How can a small protein cover an oily surface while also satisfying the charges around it? That is the problem at this helical site on the RNA polymerase sigma factor SigV from Eubacteriales, where nonpolar side chains lie among many acidic ones. All structures and outcomes here are computed predictions, and none has been tested in the laboratory.

Target sequence: MIEALLVKRAQRGDVGAFVELIEKHKTALYKAAKSYLGSEEDIADAMQDTLLASYEHIGELKNTSYFKTWLTRILINQCKDILRQKKRYILSDQVEETVYEMPENDREFYELVKELPEDYRMIFLLYYGEGFKTNEIAQILDVNENTVKSRLRRGRDKLRQVLCY

Starting minibinder, 88 residues: SLEELLEELDDDDDDDDVSSEERIFRRFLRRYVRFIIRRFGDRFPSFKKAVKKALKEFSSGSTHPDNVTLAAFQALLELLRAAGEDAR

This is the structural model for those sequences.
């Protein structure tokens, strides 16, 4: 709503509006990148590439109410590209990509999410951590919405087993 | 000029006195300055000043207590804001 007005201003070339938009979402971008990438250098690269791509392409965003979804999708694609490059190199030089370290303030949530398989982990972060709807998560991750719903259900069951509920 | 700033950032890469974190930040800045030159041109005195300030603060180490990646990213956002102001 108010964000949609900032998006329209940014689409018209208002650099200050664009910076304000990214500032509102930078912590969410970091958290998403951290769940995929094991090194701060890779996280910084993914975030910088996201900043540049979103600046160049914000004029192409058709529905301004979808800015957060659109931006998050760009970030996740950057993270996946980094991971694909590392997979090509993984047999000759092992990279610690599965270590997940969280800021101290969010430890309890991210410790629970660590118990989930990687595919479930991002869905939980987007749903419970960032408040995305299941259809938005489906768009972000490029999967069927029913897959998102099923993984949320199965992931909750998995966490109940870990927590003895 | 911003081209001179890029040369300074390139020359300092081989300095053994800089930390690995500072080397990463300098590489981060070089990529960003090239983008700004391409997008906005080479005449941004506010941007050049802001880049030098960000380097000094990062080199001191006392201004990055918690999350270096988020601090570096915020510095890029302030640099973009300065570039937009210079373009007016």
């Amino acid at each position: 709503m108010i964000e949609a007005l900032l998006v329209k201003r940014a689409q018209r070339g208002d650099v200050g509006a664009f910076v304000e938009l990214i500032e509102k979402h930078k912590t969410a971008l970091y958290k998403a990148a951290k769940s995929y990438l094991g090194s701060e250098e890779d996280i910084a690269d993914a975030m910088q590439d996201t900043l540049l791509a979103s600046y160049e392409h914000i004029g192409e965003l058709k529905n301004t109410s979808y800015f957060k979804t659109w931006l998050t999708r760009i970030l996740i694609n950057q993270c996946k590209d980094i991971l694909r490059q590392k997979k090509r190199y993984i047999l000759s030089d092992q990279v610690e990509e599965t270590v997940y370290e969280m800021p101290e303030n969010d430890r309890e949530f991210y410790e629970l999410v660590k118990e989930l398989p990687e595919d479930y982990r991002m869905i939980f972060l987007l749903y419970y951590g960032e408040g995305f709807k299941t259809n938005e998560i489906a768009q972000i991750l490029d999967v069927n919405e029913n897959t998102v719903k099923s993984r949320l259900r199965r992931g909750r069951d998995k966490l109940r087993q870990v927590l003895c509920y | 000029s911003l081209e001179e700033l890029l040369e300074e950032l390139d020359d300092d890469d081989d300095d053994d006195d800089v930390s690995s974190e500072e080397r990463i930040f300098r590489r981060f800045l070089r990529r960003y300055v090239r983008f700004i030159i391409r997008r906005f041109g080479d005449r941004f005195p506010s941007f050049k000043k802001a880049v030098k300030k960000a380097l000094k603060e990062f080199s001191s180490g006392s201004t990055h207590p918690d999350n270096v990646t988020l601090a570096a990213f915020q510095a890029l956002l302030e640099l973009l804001r300065a570039a937009g102001e210079d373009a007016r």

At the start, binder helix 4 lies against the target's nonpolar V15, V19, I22, M47 and L51, along with E23, K26 and Y30. Binder helix 2 follows the target from E41 to E56. Each candidate adds substitutions, always in the binder, to the best design so far.

Candidate 1: what happens with F28->W and F40->E in helix 2, plus L70->V and L77->M in helix 4? F28 touches target A44 and Q48, F40 target Y55, L70 target K26 and Y30, and L77 target I22, E23 and L51.

Result: The calculation disfavors it. W28 adds a hydrogen bond to target D45, M77 also reaches target V19, and V70 keeps the same partners, but E40 only grazes target Y55. Lost aromatic packing may contribute, though no substitution is isolated.

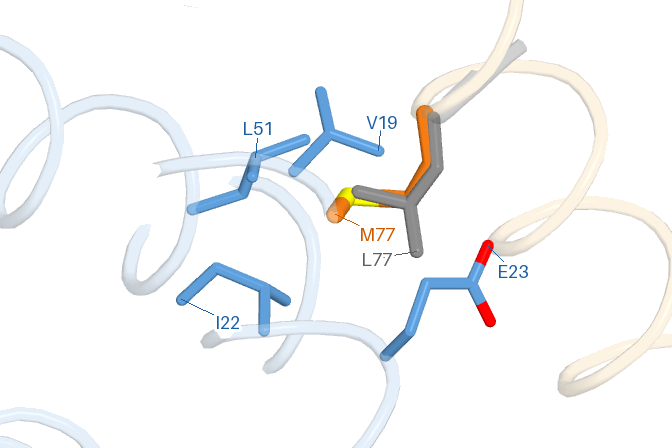
L77->M beside target V19, I22, E23 and L51, with the old side chain gray, the new one orange and target residues blue. Here and below, any dashes link polar atoms that lie close in one sampled model; the text counts only contacts that most of the models share.

Candidate 2: how do R31->Q in helix 2 and L76->F in helix 4 fare? R31 forms salt bridges with target D45 and D49 and a hydrogen bond with target Q48, which L76 also touches.

Result: The calculation is about indifferent, and the starting design stays. Q31 loses the salt bridges, while F76 rests against target L51. A loss and a gain may cancel, or neither may matter much.

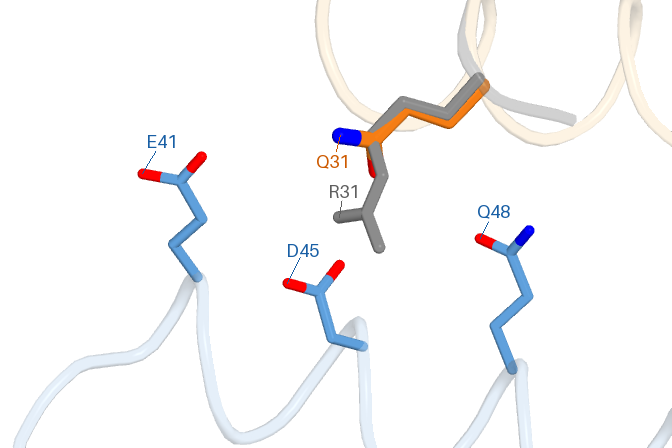
R31->Q near target E41, D45 and Q48, with the old binder laid onto the new pose.

Candidate 3: what follows from I24->L in helix 2 and L76->V? I24 contacts target E41, and L76 target Q48.

Result: Little changes, so neither is kept. L24 reaches target E40 as well as E41, while the shorter V76 only brushes target Q48 and L51. Both positions seem to tolerate some variation in nonpolar shape.

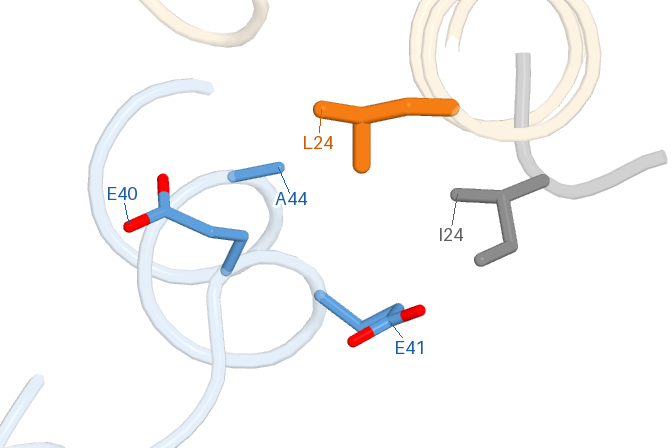
I24->L beside target E40, E41 and A44.

Candidate 4: what about F40->Y in helix 2 and L80->I in helix 4? F40 lies against target Y55, and L80 against target V15, F18 and V19.

Result: This pair is favored by the calculation and carried forward. Y40 has no steady target contact, and I80 retains only target V19. Elsewhere, binder L70 gains target T27, while binder R31 gains packing against target D45 and loses its hydrogen bond to target Q48. The helices may settle differently, but the contacts do not clearly explain the gain.

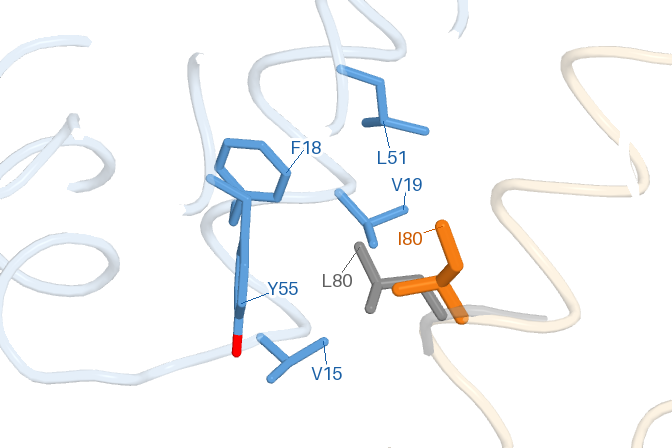
L80->I among target V15, F18, V19, L51 and Y55.

Candidate 5: what is the effect of Y32->L in helix 2, S46->G in a loop, and K49->R and S60->E in helix 3? In the best design so far, Y32 only skims target Q48, and the others make no lasting target contact.

Result: The calculation favors the set, and all four are kept. Contacts are essentially unchanged and offer no explanation. An effect on the binder's own fold is possible, since leucine suits helices and glycine suits turns.

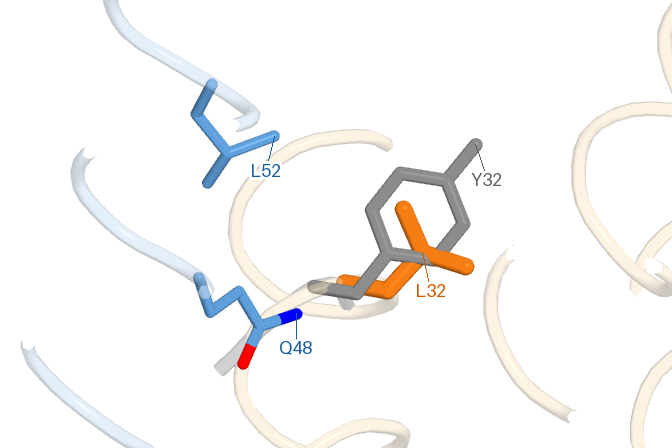
Y32->L near target Q48 and L52.

Candidate 6: how does the design respond to R39->V in helix 2, with F73->S, L76->M and R81->K in helix 4? R39 now forms a salt bridge with target E56. F73 sits among target I22, K26, M47 and L51, L76 touches target Q48, and R81 touches target V19 and pairs with target E23.

Result: It is disfavored by the calculation. Both salt bridges vanish, and S73 hardly reaches target M47 and L51. M76 spreads onto target L51 and L52, and K81 meets target V15. Replacing a ring with a small polar group probably leaves nonpolar surface uncovered, which M76 may partly offset.

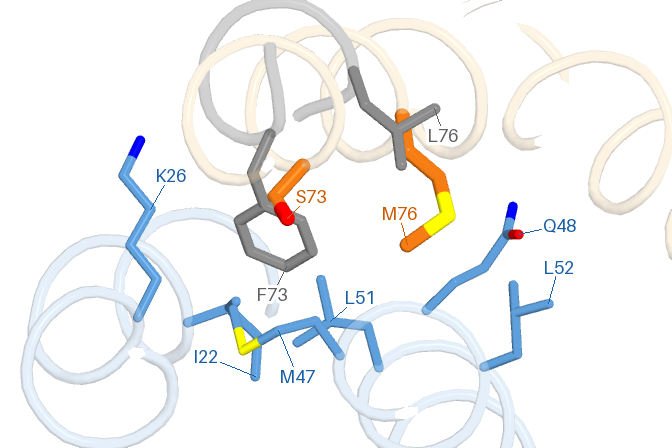
F73->S and L76->M with target I22, K26, M47, Q48, L51 and L52.

Candidate 7: what happens with R27->D and R31->Y in helix 2, plus F73->L and L77->M? Both arginines pair with target D45; R27 also contacts target E41, and R31 target Q48 and D49. F73 and L77 share target I22 and L51.

Result: The calculation strongly disfavors it and cannot place the binder reliably, so new contacts are unknown. Removing two positive charges and adding a negative one beside target acids is a plausible cause, but the helix 4 substitutions could matter too.

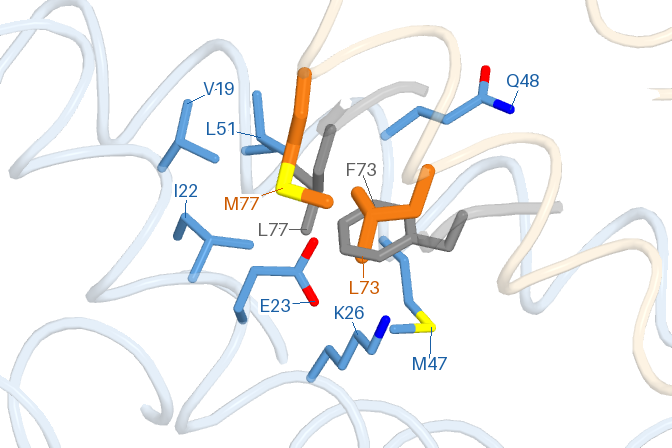
F73->L and L77->M with target V19, I22, E23, K26, M47, Q48 and L51.

Candidate 8: how do L70->M and L77->F fare? L70 lies against target K26, T27 and Y30, and L77 against target I22, E23 and L51.

Result: The pair is strongly disfavored. M70 loses target T27, while F77 adds target V19. Nearby, binder I80 loses target V19, and binder R81 its salt bridge to target E23. The bulkier ring may displace its neighbors, although M70 could share responsibility.

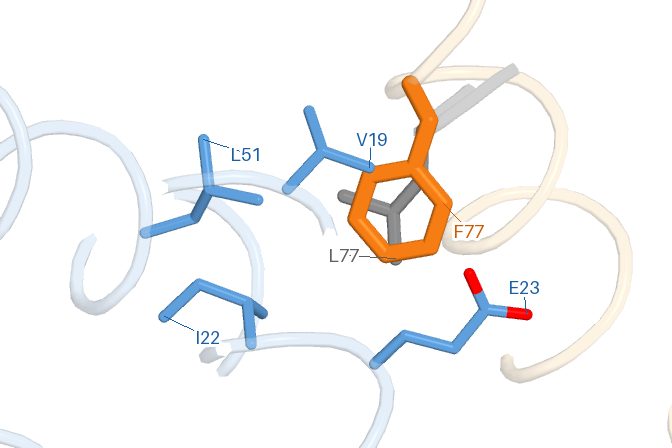
L77->F beside target V19, I22, E23 and L51.

Candidate 9: what follows from R81->K and G84->A, toward the end of helix 4? R81 touches target V19 and pairs with target E23, while G84 scarcely meets target V15.

Result: Favored by the calculation, this becomes the best design so far. A84 settles against target V15, and K81 keeps target V19 without the salt bridge, while binder I80 loses its contact there. Alanine adds a methyl group and stabilizes helices better than glycine, which may explain the gain, but its effect is not separated from that of K81.

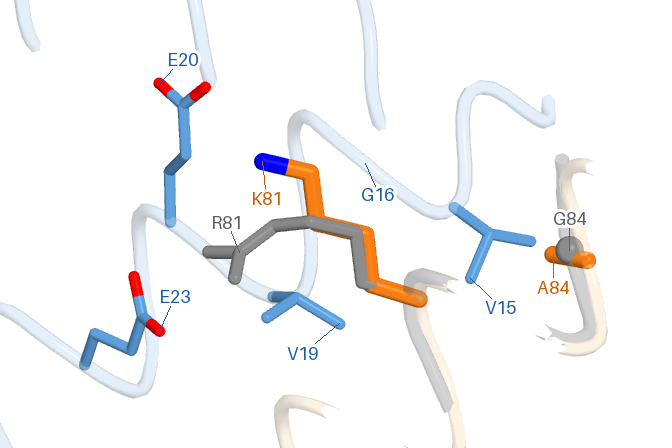
R81->K and G84->A near target V15, G16, V19, E20 and E23.

Candidate 10: what about T69->E, L70->T, Q74->S and L76->H, all in helix 4? T69 touches target Y30 and A44 and hydrogen bonds to target E40. L70 covers target K26, T27 and Y30, Q74 hydrogen bonds to target E23 and K26, and L76 meets target Q48.

Result: The calculation strongly disfavors this set, and no trustworthy arrangement of the complex emerges. E69 might repel target E40, and the other substitutions may sacrifice nonpolar packing and hydrogen bonding reach.

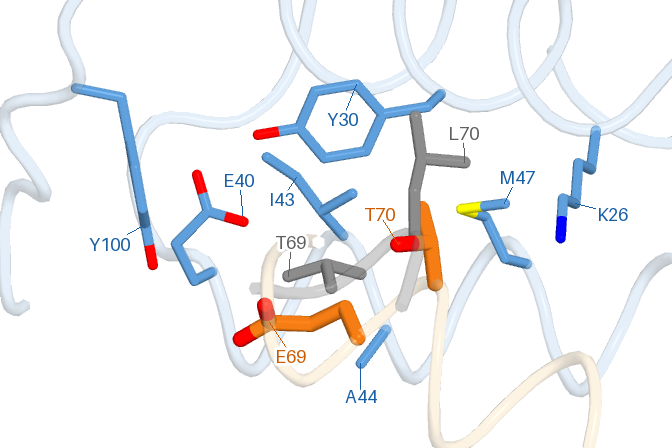
T69->E and L70->T with target residues including K26, Y30, E40 and A44.

Candidate 11: what is the effect of F35->Y in helix 2 with F73->L? F35 rests on target L52, and F73 among target I22, K26, M47 and L51.

Result: It is disfavored by a large margin. Y35 keeps target L52 and adds a hydrogen bond to target E56, but L73 loses target I22. Leucine is nonpolar too, yet it may be too small to fill the ring's place.

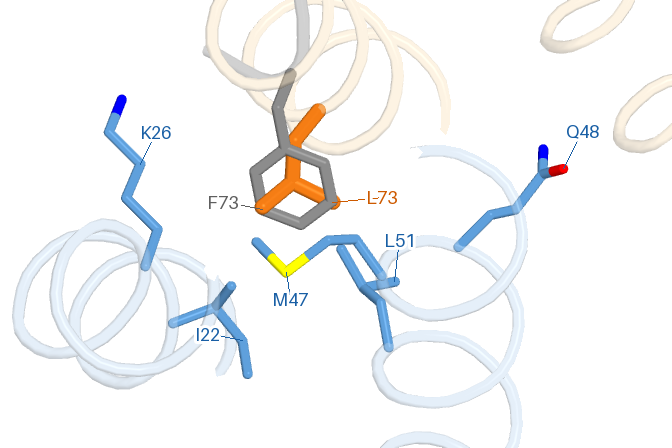
F73->L among target I22, K26, M47, Q48 and L51.

Candidate 12: what happens when F73->L comes with the loop substitution P65->D? P65 has no steady target contact, and F73 has the partners just described.

Result: The calculation strongly disfavors this pairing too. D65 makes no lasting contact, and L73 keeps target M47 and L51 but loses I22 and K26. Suspicion falls on the shared substitution.

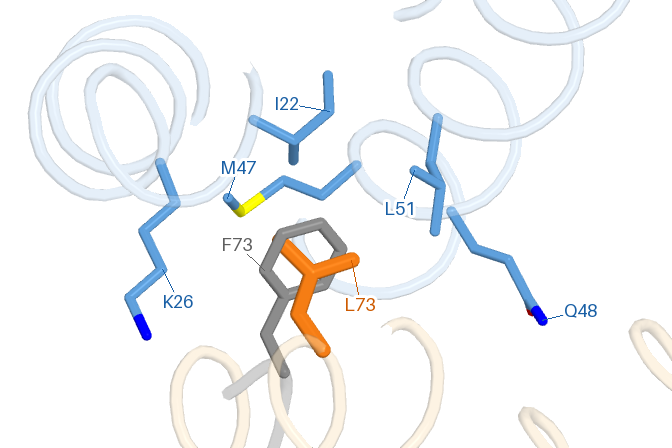
F73->L in candidate 12, with target I22, K26, M47, Q48 and L51.

Candidate 13: how does F73->L fare alongside S1->G? S1, at the binder's amino terminus, has no regular target partner, while F73 spans target I22, K26, M47 and L51.

Result: Again the candidate is strongly disfavored. L73 loses target I22 and K26, and binder L70 and L77 lose target T27 and E23, respectively. Since G1 stays out of the interface, the missing ring is the likeliest cause.

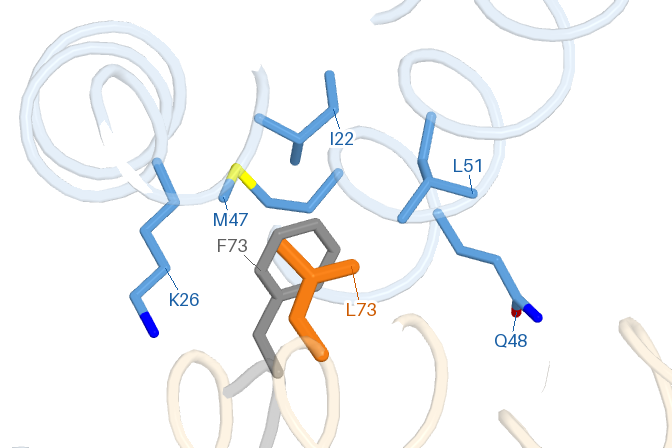
F73->L in candidate 13, with target I22, K26, M47, Q48 and L51.

Candidate 14: what follows from D14->A in a loop, L32->I in helix 2, and A71->F and A84->D in helix 4? D14 and A71 lack steady target contacts, L32 grazes target Q48, and A84 touches target V15.

Result: The calculation disfavors it. A14 and F71 find no steady partners, I32 brushes target Q48 and L52, and D84 still meets target V15. A carboxylate against valine is probably a poor match, though the other substitutions could disturb the binder's fold.

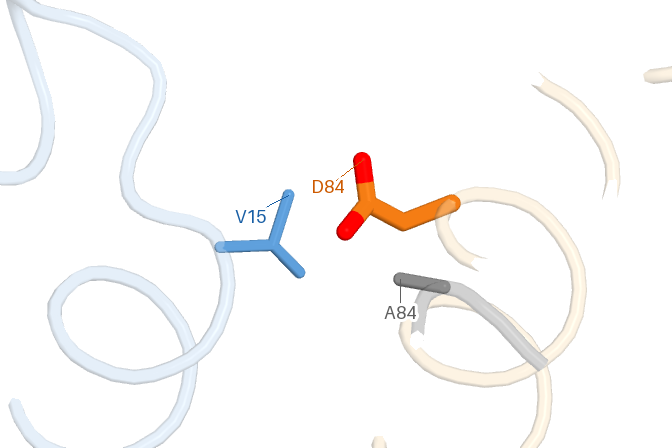
A84->D beside target V15.

Candidate 15: what about D14->A with S20->D in helix 2? Neither original residue makes lasting contact with the target.

Result: The outcome is about level, and neither is kept. The new side chains also stay out of the interface. This suggests that D14->A was not the main problem in candidate 14.

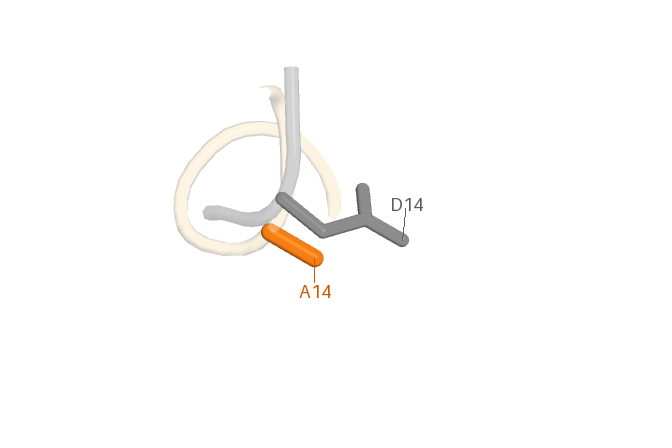
D14->A, with no target residue close enough to be drawn.

Candidate 16: how do F35->Y and P65->D fare together? F35 touches target L52, while P65 has no steady partner.

Result: The calculation shows no clear preference, so the best design so far stands. Y35 again hydrogen bonds to target E56, without evident benefit, and D65 stays out of contact. Because the pair is tolerated, F73->L probably accounts for the large setbacks in candidates 11 and 12.

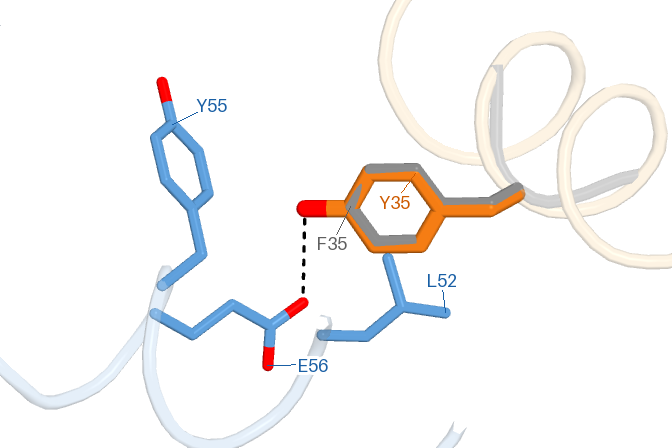
F35->Y near target L52, Y55 and E56.

The overall best is candidate 9, which the calculation strongly favors over the start and models with a confident interface. It carries Y32->L, F40->Y, S46->G, K49->R, S60->E, L80->I, R81->K and G84->A.

Final sequence: SLEELLEELDDDDDDDDVSSEERIFRRFLRRLVRFIIRRYGDRFPGFKRAVKKALKEFSEGSTHPDNVTLAAFQALLELIKAAAEDAR

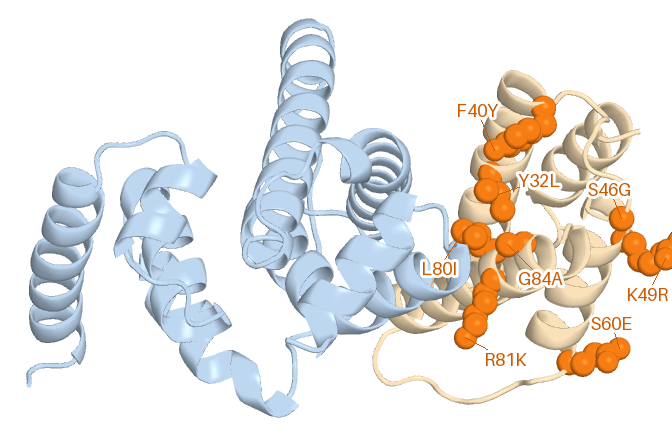
The whole final complex, with the target pale blue, the binder pale orange and side chains that differ from the start as orange spheres.

What does this target want from a binder? The predictions favor a closely fitted nonpolar face on helix 4. The clearest preference is for phenylalanine at binder position 73, spanning target I22, K26, M47 and L51. Leucines at binder positions 70 and 77 flank it, and K81 with a small nonpolar A84 covers target V19 and V15. The binder's neutral polar T69 and Q74 supply hydrogen bonds to target E40, E23 and K26. Evidence for these surrounding positions comes only from combined substitutions.

On helix 2, the favored design sets nonpolar I24, F28 and F35 along the target from E40 to L52, and faces target D45, D49 and E56 with binder R27, R31 and R39. Binder positions 24, 31, 35 and 76 each accept some change, so not every salt bridge or packing contact appears essential. Above all, the predictions argue against shrinking binder F73. More tentatively, they disfavor extra bulk at binder position 77, a polar residue at 70, and acids at 27, 69 or 84, where they would face the target's acids or its nonpolar surface.